# Interface edits in a nanobody designed against an asterid protein phosphatase

Target, a protein phosphatase from asterids (possibly a single domain): MVAGSLYLPKEDKLKPRGEDAHFICREENTIGVADGVGGWAKRGVDAGEYARDLMTYSIIALHNQPKGAVDPKMVLYQAYSNTKAKGSSTACIITLTANVLRAINVGDSGFKVIRGGKIVYQSPIQQSSFNCPYQLGNDIGHPNIAMDLEVAVEAGDIVVAGTDGLLDNMHGSEIEEVINRSMVEGEEDPQQLACSIANLALYNSFDKYTDTPYSLAARKAGHAHRGGKVDDITVIVAFIRKT

Starting nanobody: DVQLVESGGGLVQAGGSLRLSCAASGFTSEYDQLYWGRQAPGKGREWVSGIQLLAAAIAYASSVKGRFTISRDNAKNTLYLQMNNLKPEDTALYYCVKVVRVLDPDGKTDELVDYWGQGTQVTVSS

The two are predicted to dock like this:
Amino acid sequence: MVAGSLYLPKEDKLKPRGEDAHFICREENTIGVADGVGGWAKRGVDAGEYARDLMTYSIIALHNQPKGAVDPKMVLYQAYSNTKAKGSSTACIITLTANVLRAINVGDSGFKVIRGGKIVYQSPIQQSSFNCPYQLGNDIGHPNIAMDLEVAVEAGDIVVAGTDGLLDNMHGSEIEEVINRSMVEGEEDPQQLACSIANLALYNSFDKYTDTPYSLAARKAGHAHRGGKVDDITVIVAFIRKT
Amino acid sequence: DVQLVESGGGLVQAGGSLRLSCAASGFTSEYDQLYWGRQAPGKGREWVSGIQLLAAAIAYASSVKGRFTISRDNAKNTLYLQMNNLKPEDTALYYCVKVVRVLDPDGKTDELVDYWGQGTQVTVSS
């Protein structure tokens, strides 16, 4: 698969690098995202450090896997055991083997598969309550709470992965519209598509009036909220190519 | 109205097996997501296993993978969960959920709408 990404950290002088982390490993057809859980800031803990270390150790564990036989569950287990920073985060690690995406997911990060300009798959969300994702960390959560996902894919499919900064601020129809416009204009660069999606998510995150996935979920949970949610935004776009 | 009715729960000894069924009324498209969740007494809801037909996608919580098998009978509009090698920690109320993607009439926004069953109790004795 061929991938590009954009990371837009929330402006915060205390956390200039934000609390998200991600990677793209072209050689192993593997991508990953992590979202540091913000509640740790009250305890003086930078959850972004946990997320960054988890992704760093995921890359290390990934390179220890047999070539062409990456197991994302084993990658996450090894990364989890080696990550010693305080804090917690979500995790979503996705690998392509032949025509199957294999993924391991903890929390409310995730991905969508678009085929012919239409979403054909959306990864499940793990939360204990509204805006309270399942998470990994020292003394909190364990990789055995993860979801093991397998998804059949075809050449020409587009994978859009991200943290909740993407998923809370973009309707599926908006992602489809950006992708469909890109296809009409002949755009074949996943980096450009990642930029387009991330910038629309950023625009929506500052909107105070138009409903987003976040505002609809908040209303169902009994909260009066309109518009988007300002957050760290991570978007990875991957094109599935013929082998 | 969409109705989801679970059955097949009961009391079983550790190491035993049960097969849960979820009968769905109303239309079910290949775009819908169907899944099983569970909730133990005094604990939060736990996602267990799901299916999305259009992408031939099947998923399991890591804690149940290899022991549980999800399947669907399209002719009967019924979702199944075969649970083998049951453990006391599998004791919970098991419920099925149908998630439908609904577009607003203007086609500019969309929403995921959940439909929930009442649940069927599974109790695993040690």
């Amino acid at each position: 698969m061929v991938a590009g990404s954009l990371y837009l950290p929330k402006e915060d002088k205390l956390k200039p690098r934000g609390e998200d982390a991600h990677f793209i490993c072209r050689e192993e057809n593997t991508i990953g995202v992590a979202d540091g859980v913000g509640g740790w800031a009250k305890r003086g803990v930078d959850a972004g450090e946990y997320a960054r270390d988890l992704m760093t150790y995921s890359i290390i564990a990934l390179h220890n896997q047999p070539k062409g036989a990456v197991d994302p569950k084993m990658v996450l287990y090894q990364a989890y055991s080696n990550t010693k920073a305080k804090g917690s985060s979500t995790a979503c690690i996705i690998t392509l083997t032949a025509n199957v995406l294999r993924a391991i997911n903890v929390g409310d990060s995730g991905f969508k598969v678009i085929r012919g300009g239409k979403i054909v798959y959306q990864s499940p969300i793990q939360q204990s309550s509204f805006n309270c994702p399942y998470q990994l960390g020292n003394d909190i959560g364990h990789p055995n709470i993860a979801m093991d996902l397998e998804v059949a894919v075809e050449a020409g499919d587009i994978v859009v992965a991200g943290t909740d900064g993407l998923l809370d601020n973009m309707h599926g129809s908006e992602i489809e519209e950006v992708i469909n416009r890109s296809m009409v204009e002949g755009e074949e660069d996943p980096q450009q598509l990642a930029c387009s999606i991330a910038n629309l998510a950023l625009y929506n995150s500052f909107d105070k009036y138009t409903d987003t996935p976040y505002s609809l979920a908040a209303r169902k949970a009994g909260h009066a909220h309109r518009g988007g949610k300002v957050d760290d935004i991570t978007v990875i776009v991957a094109f599935i190519r013929k082998t | 109205d969409v109705q989801l009715v679970e059955s097949g729960g009961g009391l079983v000894q550790a190491g035993g097996s049960l097969r849960l069924s979820c009968a769905a009324s109303g239309f079910t498209s290949e775009y819908d997501q169907l899944y099983w969740g569970r909730q133990a007494p005094g604990k939060g809801r736990e996602w267990v296993s799901g299916i999305q037909l259009l992408a031939a996608a099947i998923a399991y919580a890591s804690s149940v993978k290899g022991r549980f098998t999800i399947s669907r009978d399209n002719a009967k509009n019924t979702l199944y969960l075969q649970m083998n090698n049951l453990k006391p920690e599998d004791t919970a109320l098991y419920y099925c959920v149908k998630v439908v993607r609904v577009l607003d009439p203007d086609g500019k926004t969309d929403e995921l709408v959940d439909y929930w069953g009442q649940g069927t109790q599974v109790t695993v004795s040690s």

Residues are numbered sequentially along each chain, without an antibody numbering scheme. None of these nanobodies was made or assayed, so all structures and outcomes are predictions.

In the starting model, CDR2 and the adjoining framework lay along the target strands carrying Val120 to Gln122 and Met147 to Ala152. CDR3 reached a second, largely helical patch comprising target His171 to Ser173, Glu176, Leu216 and Lys220. Each mutant was built from and compared with the best design so far, called the template.

## 1. Glu111Phe

The Glu111Phe mutant was predicted to bind less strongly than the template. In CDR3, Glu111 had rested against target Leu216 and formed a salt bridge with target Lys220. Phenylalanine kept only the Leu216 contact, and hydrogen bonds from binder Ala55, Asp110 and Leu112 also disappeared. The bulky ring may have unsettled the surrounding interface.

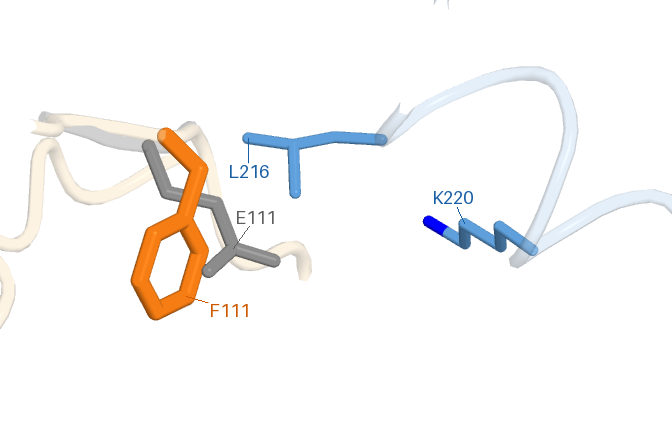
Glu111Phe beside target Leu216 and Lys220, with the old side chain gray, the new one orange and target residues blue. In every panel, a dashed line is a polar contact in that particular model; the description keeps to bonds found in a majority of the models.

## 2. Gly107Ala and Leu112Val

With Gly107Ala and Leu112Val in CDR3, modelled binding fell short of the template's. Gly107 had grazed target Ser173, whereas alanine made no lasting contact. Val112 retained the backbone hydrogen bond to target Lys220, but binder Glu111 left target Leu216. Both edits restrict backbone freedom and either could have shifted the loop.

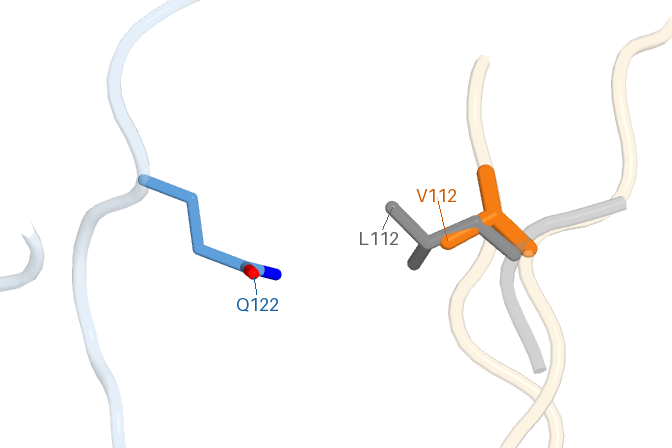
Leu112Val near target Gln122.

## 3. Ile58Leu and Leu112Glu

Ile58Leu in CDR2 and Leu112Glu in CDR3 together likely favored complex formation. Position 58 kept its backbone hydrogen bond with target Glu150. Glu112 preserved the backbone link to target Lys220 and added a hydrogen bond to target Gln122, which a leucine side chain cannot make. Binder Asp110 traded a hydrogen bond to target Ser173 for one to His171. The pair did not reveal each edit's share, and both entered the template.

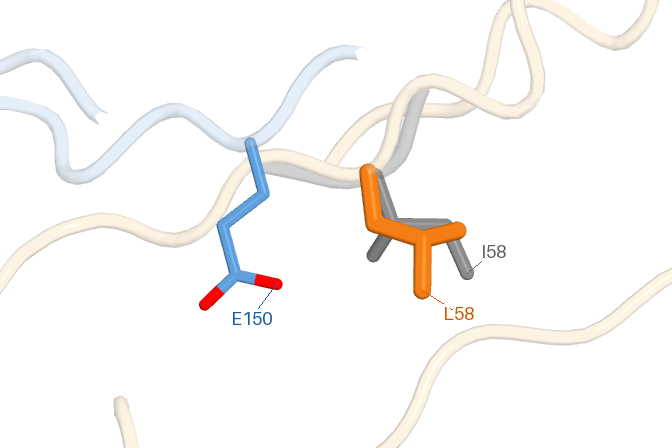
Ile58Leu beside target Glu150.

## 4. Arg101Ser

In a word, the prediction for Arg101Ser was worse. This CDR3 arginine had formed a salt bridge with target Glu176, while the short, uncharged serine only brushed target Gln122. Binder Asp110 also lost a hydrogen bond to target His171, suggesting that in this template the arginine helped to position the loop.

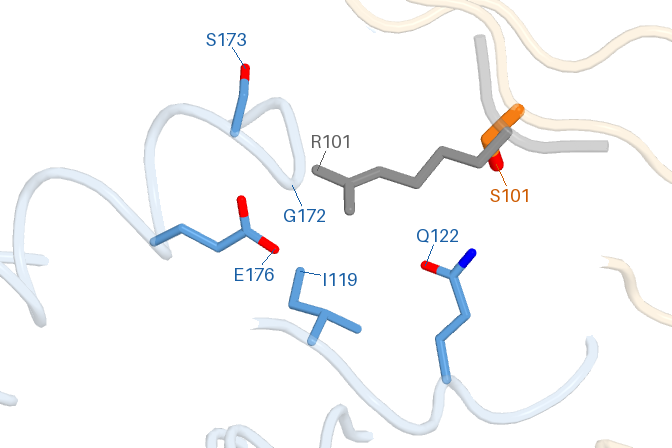
Arg101Ser among target Ile119, Gln122, Gly172, Ser173 and Glu176.

## 5. Leu58Ser and Asp110Lys

Relative to the template, Leu58Ser with Asp110Lys made the predicted interaction far weaker, and the mutant could not be placed reliably on the target. Leu58 had paired with the backbone of target Glu150, and Asp110 had hydrogen-bonded to target His171 and the backbone of Gly172 and Ser173. Aspartate suits such a site at the start of a helix, where backbone amides seek acceptors. Lysine cannot fill that role and would bring positive charge near target Lys220, although Leu58Ser may also have contributed.

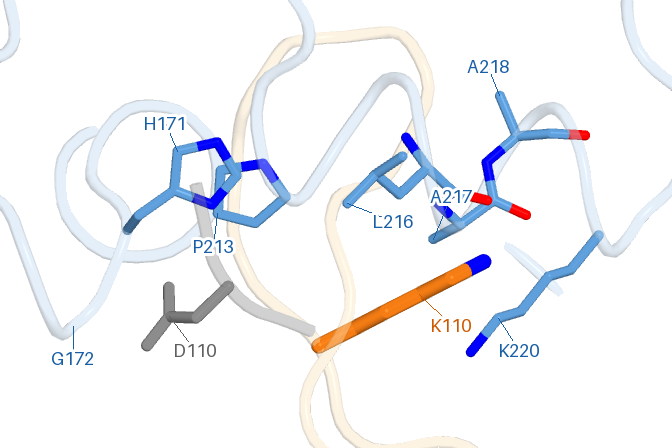
Asp110Lys laid onto the earlier design's pose, with target His171, Gly172, Leu216 and Lys220 among the residues drawn.

## 6. Ala55Leu

The Ala55Leu mutant was computed to bind more strongly than the template. In CDR2, Ala55 had touched target Val120 and paired with the backbone of target Ala152. Leucine kept these contacts and extended to target Val113, Arg115 and Val151, apparently filling a mostly hydrophobic recess. Binder Gln33 engaged target Tyr121 and the Gln122 backbone, while binder Gln52 moved its hydrogen bond from Gln122 to the Val120 backbone. Although Asp110 lost a hydrogen bond to target His171, the mutant became the template.

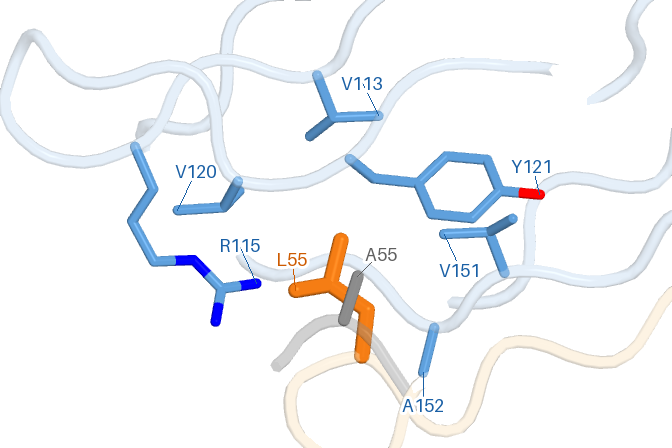
Ala55Leu among target Val113, Arg115, Val120, Tyr121, Val151 and Ala152.

## 7. Leu55Phe

Predicted binding of the Leu55Phe mutant lagged far behind the template's, and no dependable bound arrangement emerged. Leucine had nestled among target Val113, Arg115, Val120 and Val151. Phenylalanine is also hydrophobic, but its broad, rigid ring probably could not fit there while the backbone stayed paired with target Ala152.

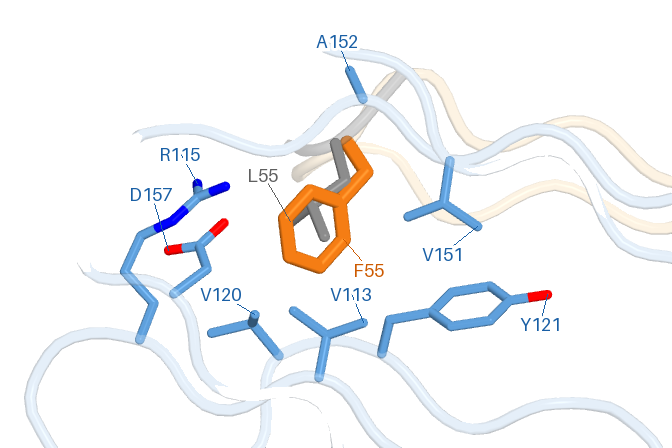
Leu55Phe with target Val113, Arg115, Val120, Tyr121, Val151, Ala152 and Asp157.

## 8. Leu58Ile

Leu58Ile, which restored the starting residue, likely disfavored complex formation. The backbone hydrogen bond with target Glu150 gave way to a glancing contact. Binder Gln33 lost its hold on target Tyr121 and Gln122, Gln52 switched back from target Val120 to Gln122, and Ser63 gained a backbone bond with target Asn144. Isoleucine had paired with Glu150 in the starting design, so its branching near the backbone may have been awkward only alongside the later edits.

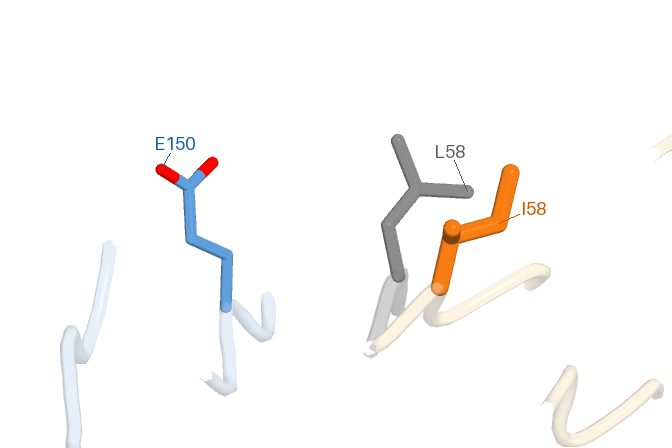
Leu58Ile beside target Glu150.

## 9. Leu55His

The computed verdict on Leu55His was much worse, with no trustworthy placement on the target. Histidine put a polar ring where leucine had met target Val113, Val120 and Val151. Together with the phenylalanine result, this suggested that the recess accommodated rings poorly, with polarity a possible further cost.

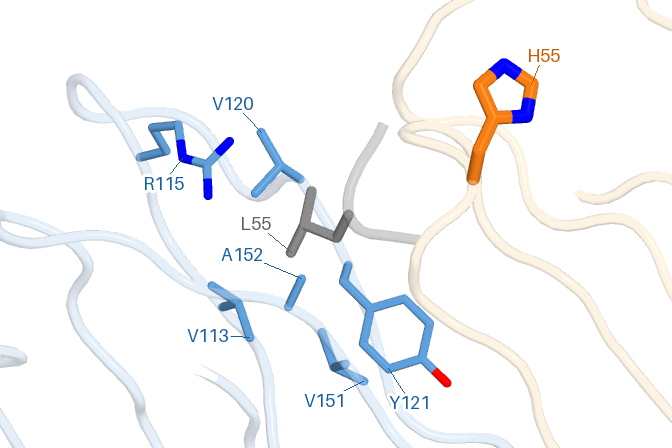
Leu55His laid onto the earlier design's pose, among target Val113, Arg115, Val120, Tyr121, Val151 and Ala152.

## 10. Leu55Ile

Leu55Ile weakened the predicted interaction relative to the template. Isoleucine touched target Val120, Tyr121 and Val151 but no longer reached Val113 or Arg115, and the backbone bond with target Ala152 passed to binder Ala56. Binder Gln33 and Ala59 lost contact with target Tyr121 and Leu149, respectively. Since the two isomers are equal in size, shape probably mattered, with leucine's more distant branch reaching further into the recess.

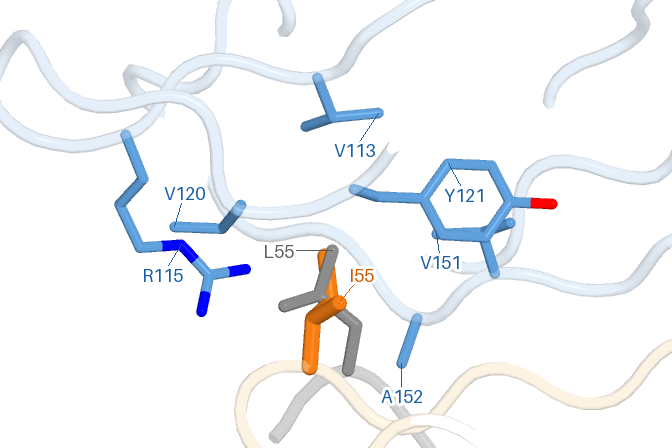
Leu55Ile among target Val113, Arg115, Val120, Tyr121, Val151 and Ala152.

## 11. Val99Tyr

The Val99Tyr mutant was expected to bind more strongly than the template. Neither residue at this CDR3 position made sustained contact with the target. Elsewhere, binder Glu112 gained a salt bridge with target Lys112, and binder Ala59 lost contact with target Leu149. Tyrosine may have acted by supporting the loop, but the contacts did not establish a mechanism. The edit was carried forward.

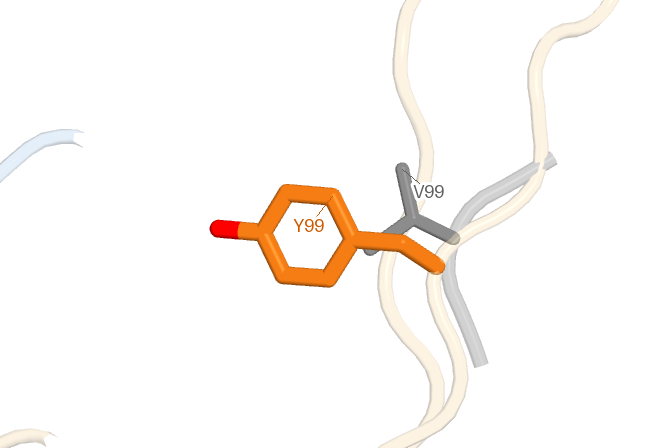
Val99Tyr, with no target residue close enough to be drawn.

## 12. Arg101Ser

When Arg101Ser was applied to the updated template, modelled binding was about level with it. Arginine's contact with target Gly172 and salt bridge with Glu176 gave way to a faint touch on target Gln122, and binder Gln52 lost contact with target Tyr121. The contrast with mutant 4 suggested that the arginine mattered less once Leu55 and Tyr99 were present. The template was retained.

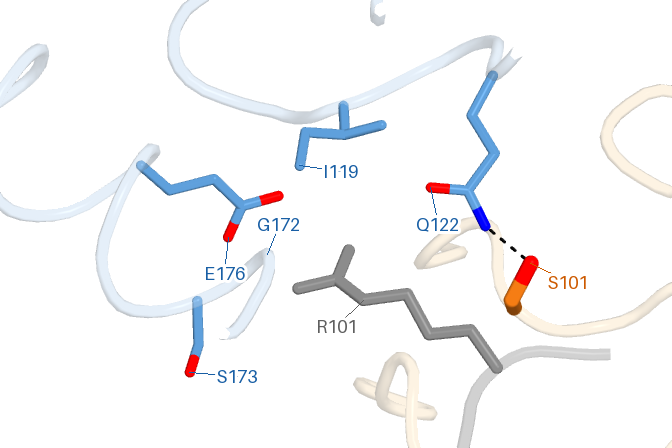
Arg101Ser with target Ile119, Gln122, Gly172, Ser173 and Glu176.

## 13. Glu111Asp

Glu111Asp likely left complex formation essentially unaffected. The shorter acid no longer lay against target Lys220, but it kept the salt bridge to that residue and the contact with target Leu216. A flexible lysine can plausibly meet either carboxylate. Glu111 stayed in the template.

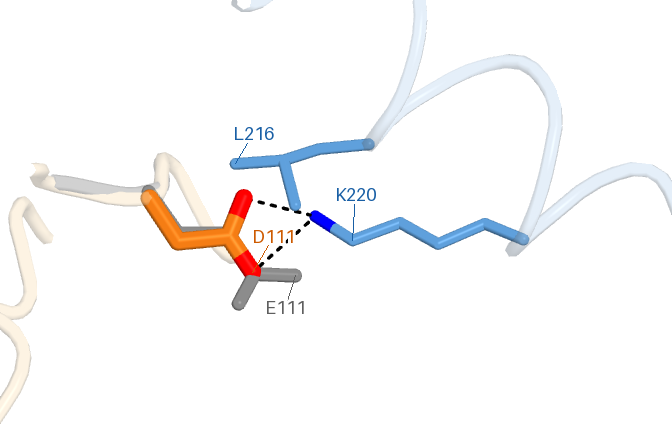
Glu111Asp beside target Leu216 and Lys220.

## 14. Tyr31Gly

Tyr31Gly was best summed up as neutral in the prediction. This CDR1 tyrosine had only skimmed target Val120, and glycine made no persistent contact. The ring evidently contributed little to the modelled interface, and the template was unchanged.

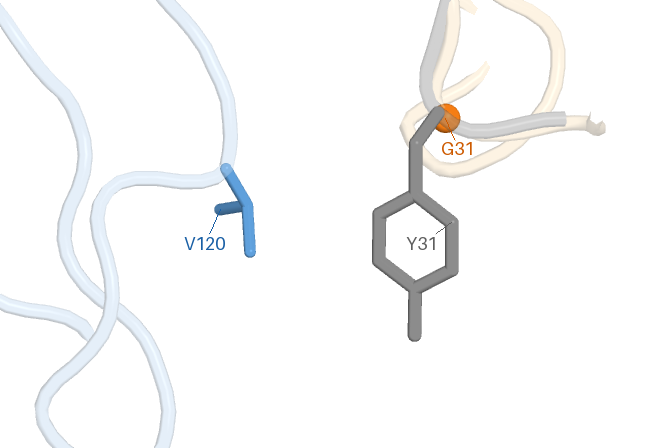
Tyr31Gly near target Val120.

## 15. Arg101Thr

Arg101Thr made the predicted interaction neither clearly stronger nor weaker. Like serine, threonine gave up target Gly172 and Glu176 and only grazed Gln122. The salt bridge between binder Glu112 and target Lys112 also disappeared, suggesting that neither charge pair was essential in this template. The edit was not adopted.

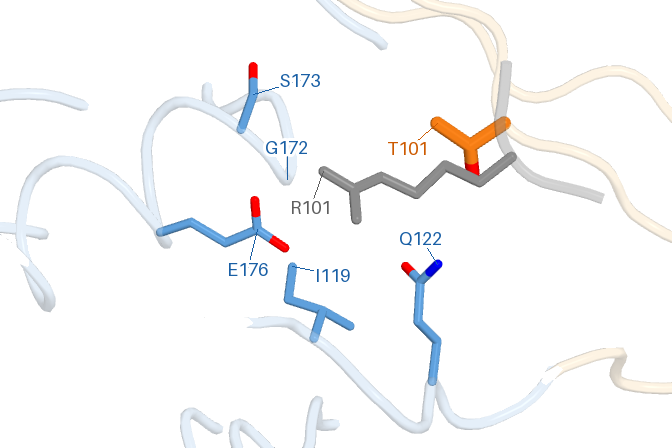
Arg101Thr among target Ile119, Gln122, Gly172, Ser173 and Glu176.

## 16. Leu54Tyr and Glu111Pro

The mutant carrying Leu54Tyr and Glu111Pro was predicted to bind about as strongly as the template. In CDR2, Tyr54 kept leucine's contact with target Val120 and added Arg115. Pro111 abandoned target Leu216 and Lys220, binder Asp110 lost hydrogen bonds to target His171 and Ser173, and binder Arg101 gained contact with target Ile119. Gains and losses may have cancelled, or both edits may have mattered little. Neither was kept.

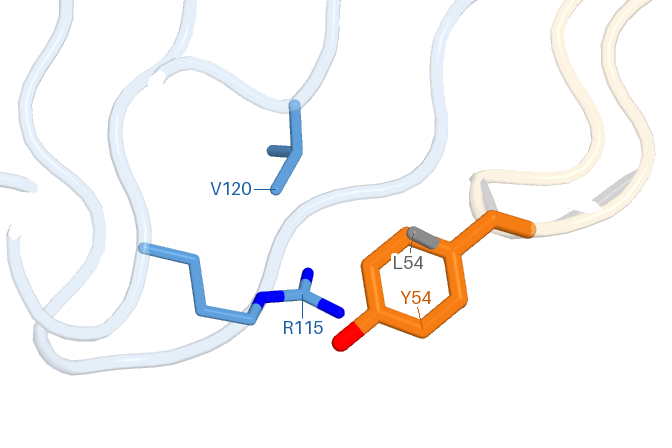
Leu54Tyr beside target Arg115 and Val120.

## 17. Tyr31Gln and Leu58Trp

With Tyr31Gln and Leu58Trp, computed binding roughly matched the template's. Gln31 lost tyrosine's marginal contact with target Val120. Trp58 preserved the backbone bond with target Glu150 and spread over Asp148, Leu149 and Glu150, while binder Ala59 regained target Leu149. Position 58 thus appeared to have room for a large ring, but the added contact brought no net gain and the template stood.

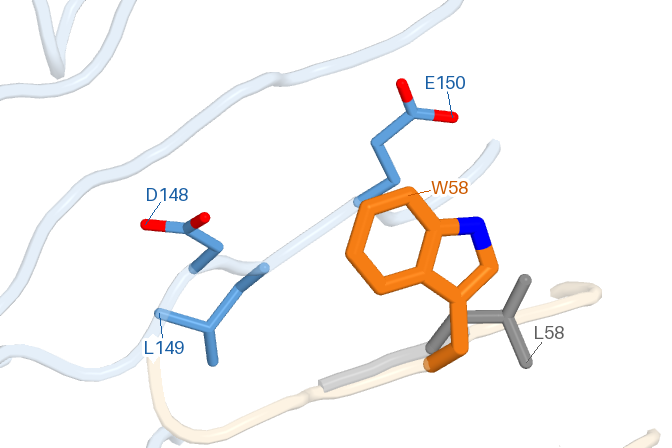
Leu58Trp along target Asp148, Leu149 and Glu150.

## Final design and what the target favored

The best design carried Ala55Leu, Ile58Leu, Val99Tyr and Leu112Glu. It was predicted to bind far better than the starting nanobody, through a confidently modelled interface.

Final sequence: DVQLVESGGGLVQAGGSLRLSCAASGFTSEYDQLYWGRQAPGKGREWVSGIQLLLAALAYASSVKGRFTISRDNAKNTLYLQMNNLKPEDTALYYCVKYVRVLDPDGKTDEEVDYWGQGTQVTVSS

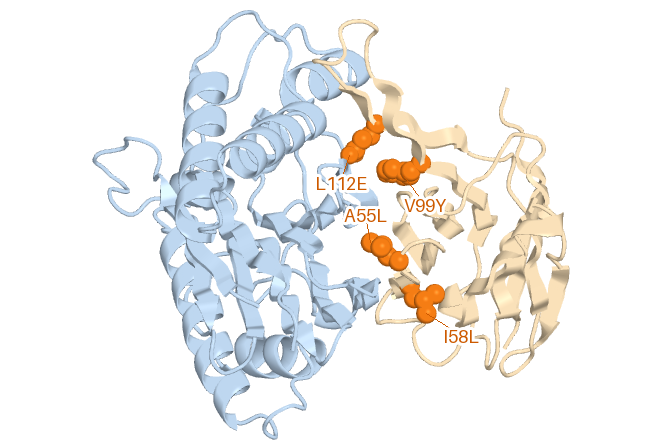
The final complex, with the target pale blue, the binder pale orange and side chains that differ from the start shown as orange spheres.

The predictions favored a binder whose backbone paired with the target strand, through Leu55, Leu58 and Tyr60 to target Ala152, Glu150 and Asp148. Position 55 was the most selective site examined. Leucine suited the recess around target Val113, Val120 and Val151 better than alanine or isoleucine, and the rings of phenylalanine and histidine were strongly disfavored. At position 58, leucine was preferred to isoleucine, and tryptophan was tolerated alongside Tyr31Gln.

In CDR3, the predictions favored tyrosine over valine at position 99, apparently for an indirect effect. They also supported keeping Asp110 against target His171 to Ser173 and Glu112 near target Gln122 and Lys112, although both positions were changed only in paired edits. Either acid served at position 111, where phenylalanine was disfavored and proline was tolerated alongside Leu54Tyr. Tyr31 appeared dispensable, as did Arg101 in the final background.

The changes most clearly to avoid were rings at position 55 and the combination of Ser58 with Lys110. Overall, the models rewarded close hydrophobic fit and intact backbone pairing more consistently than any individual salt bridge.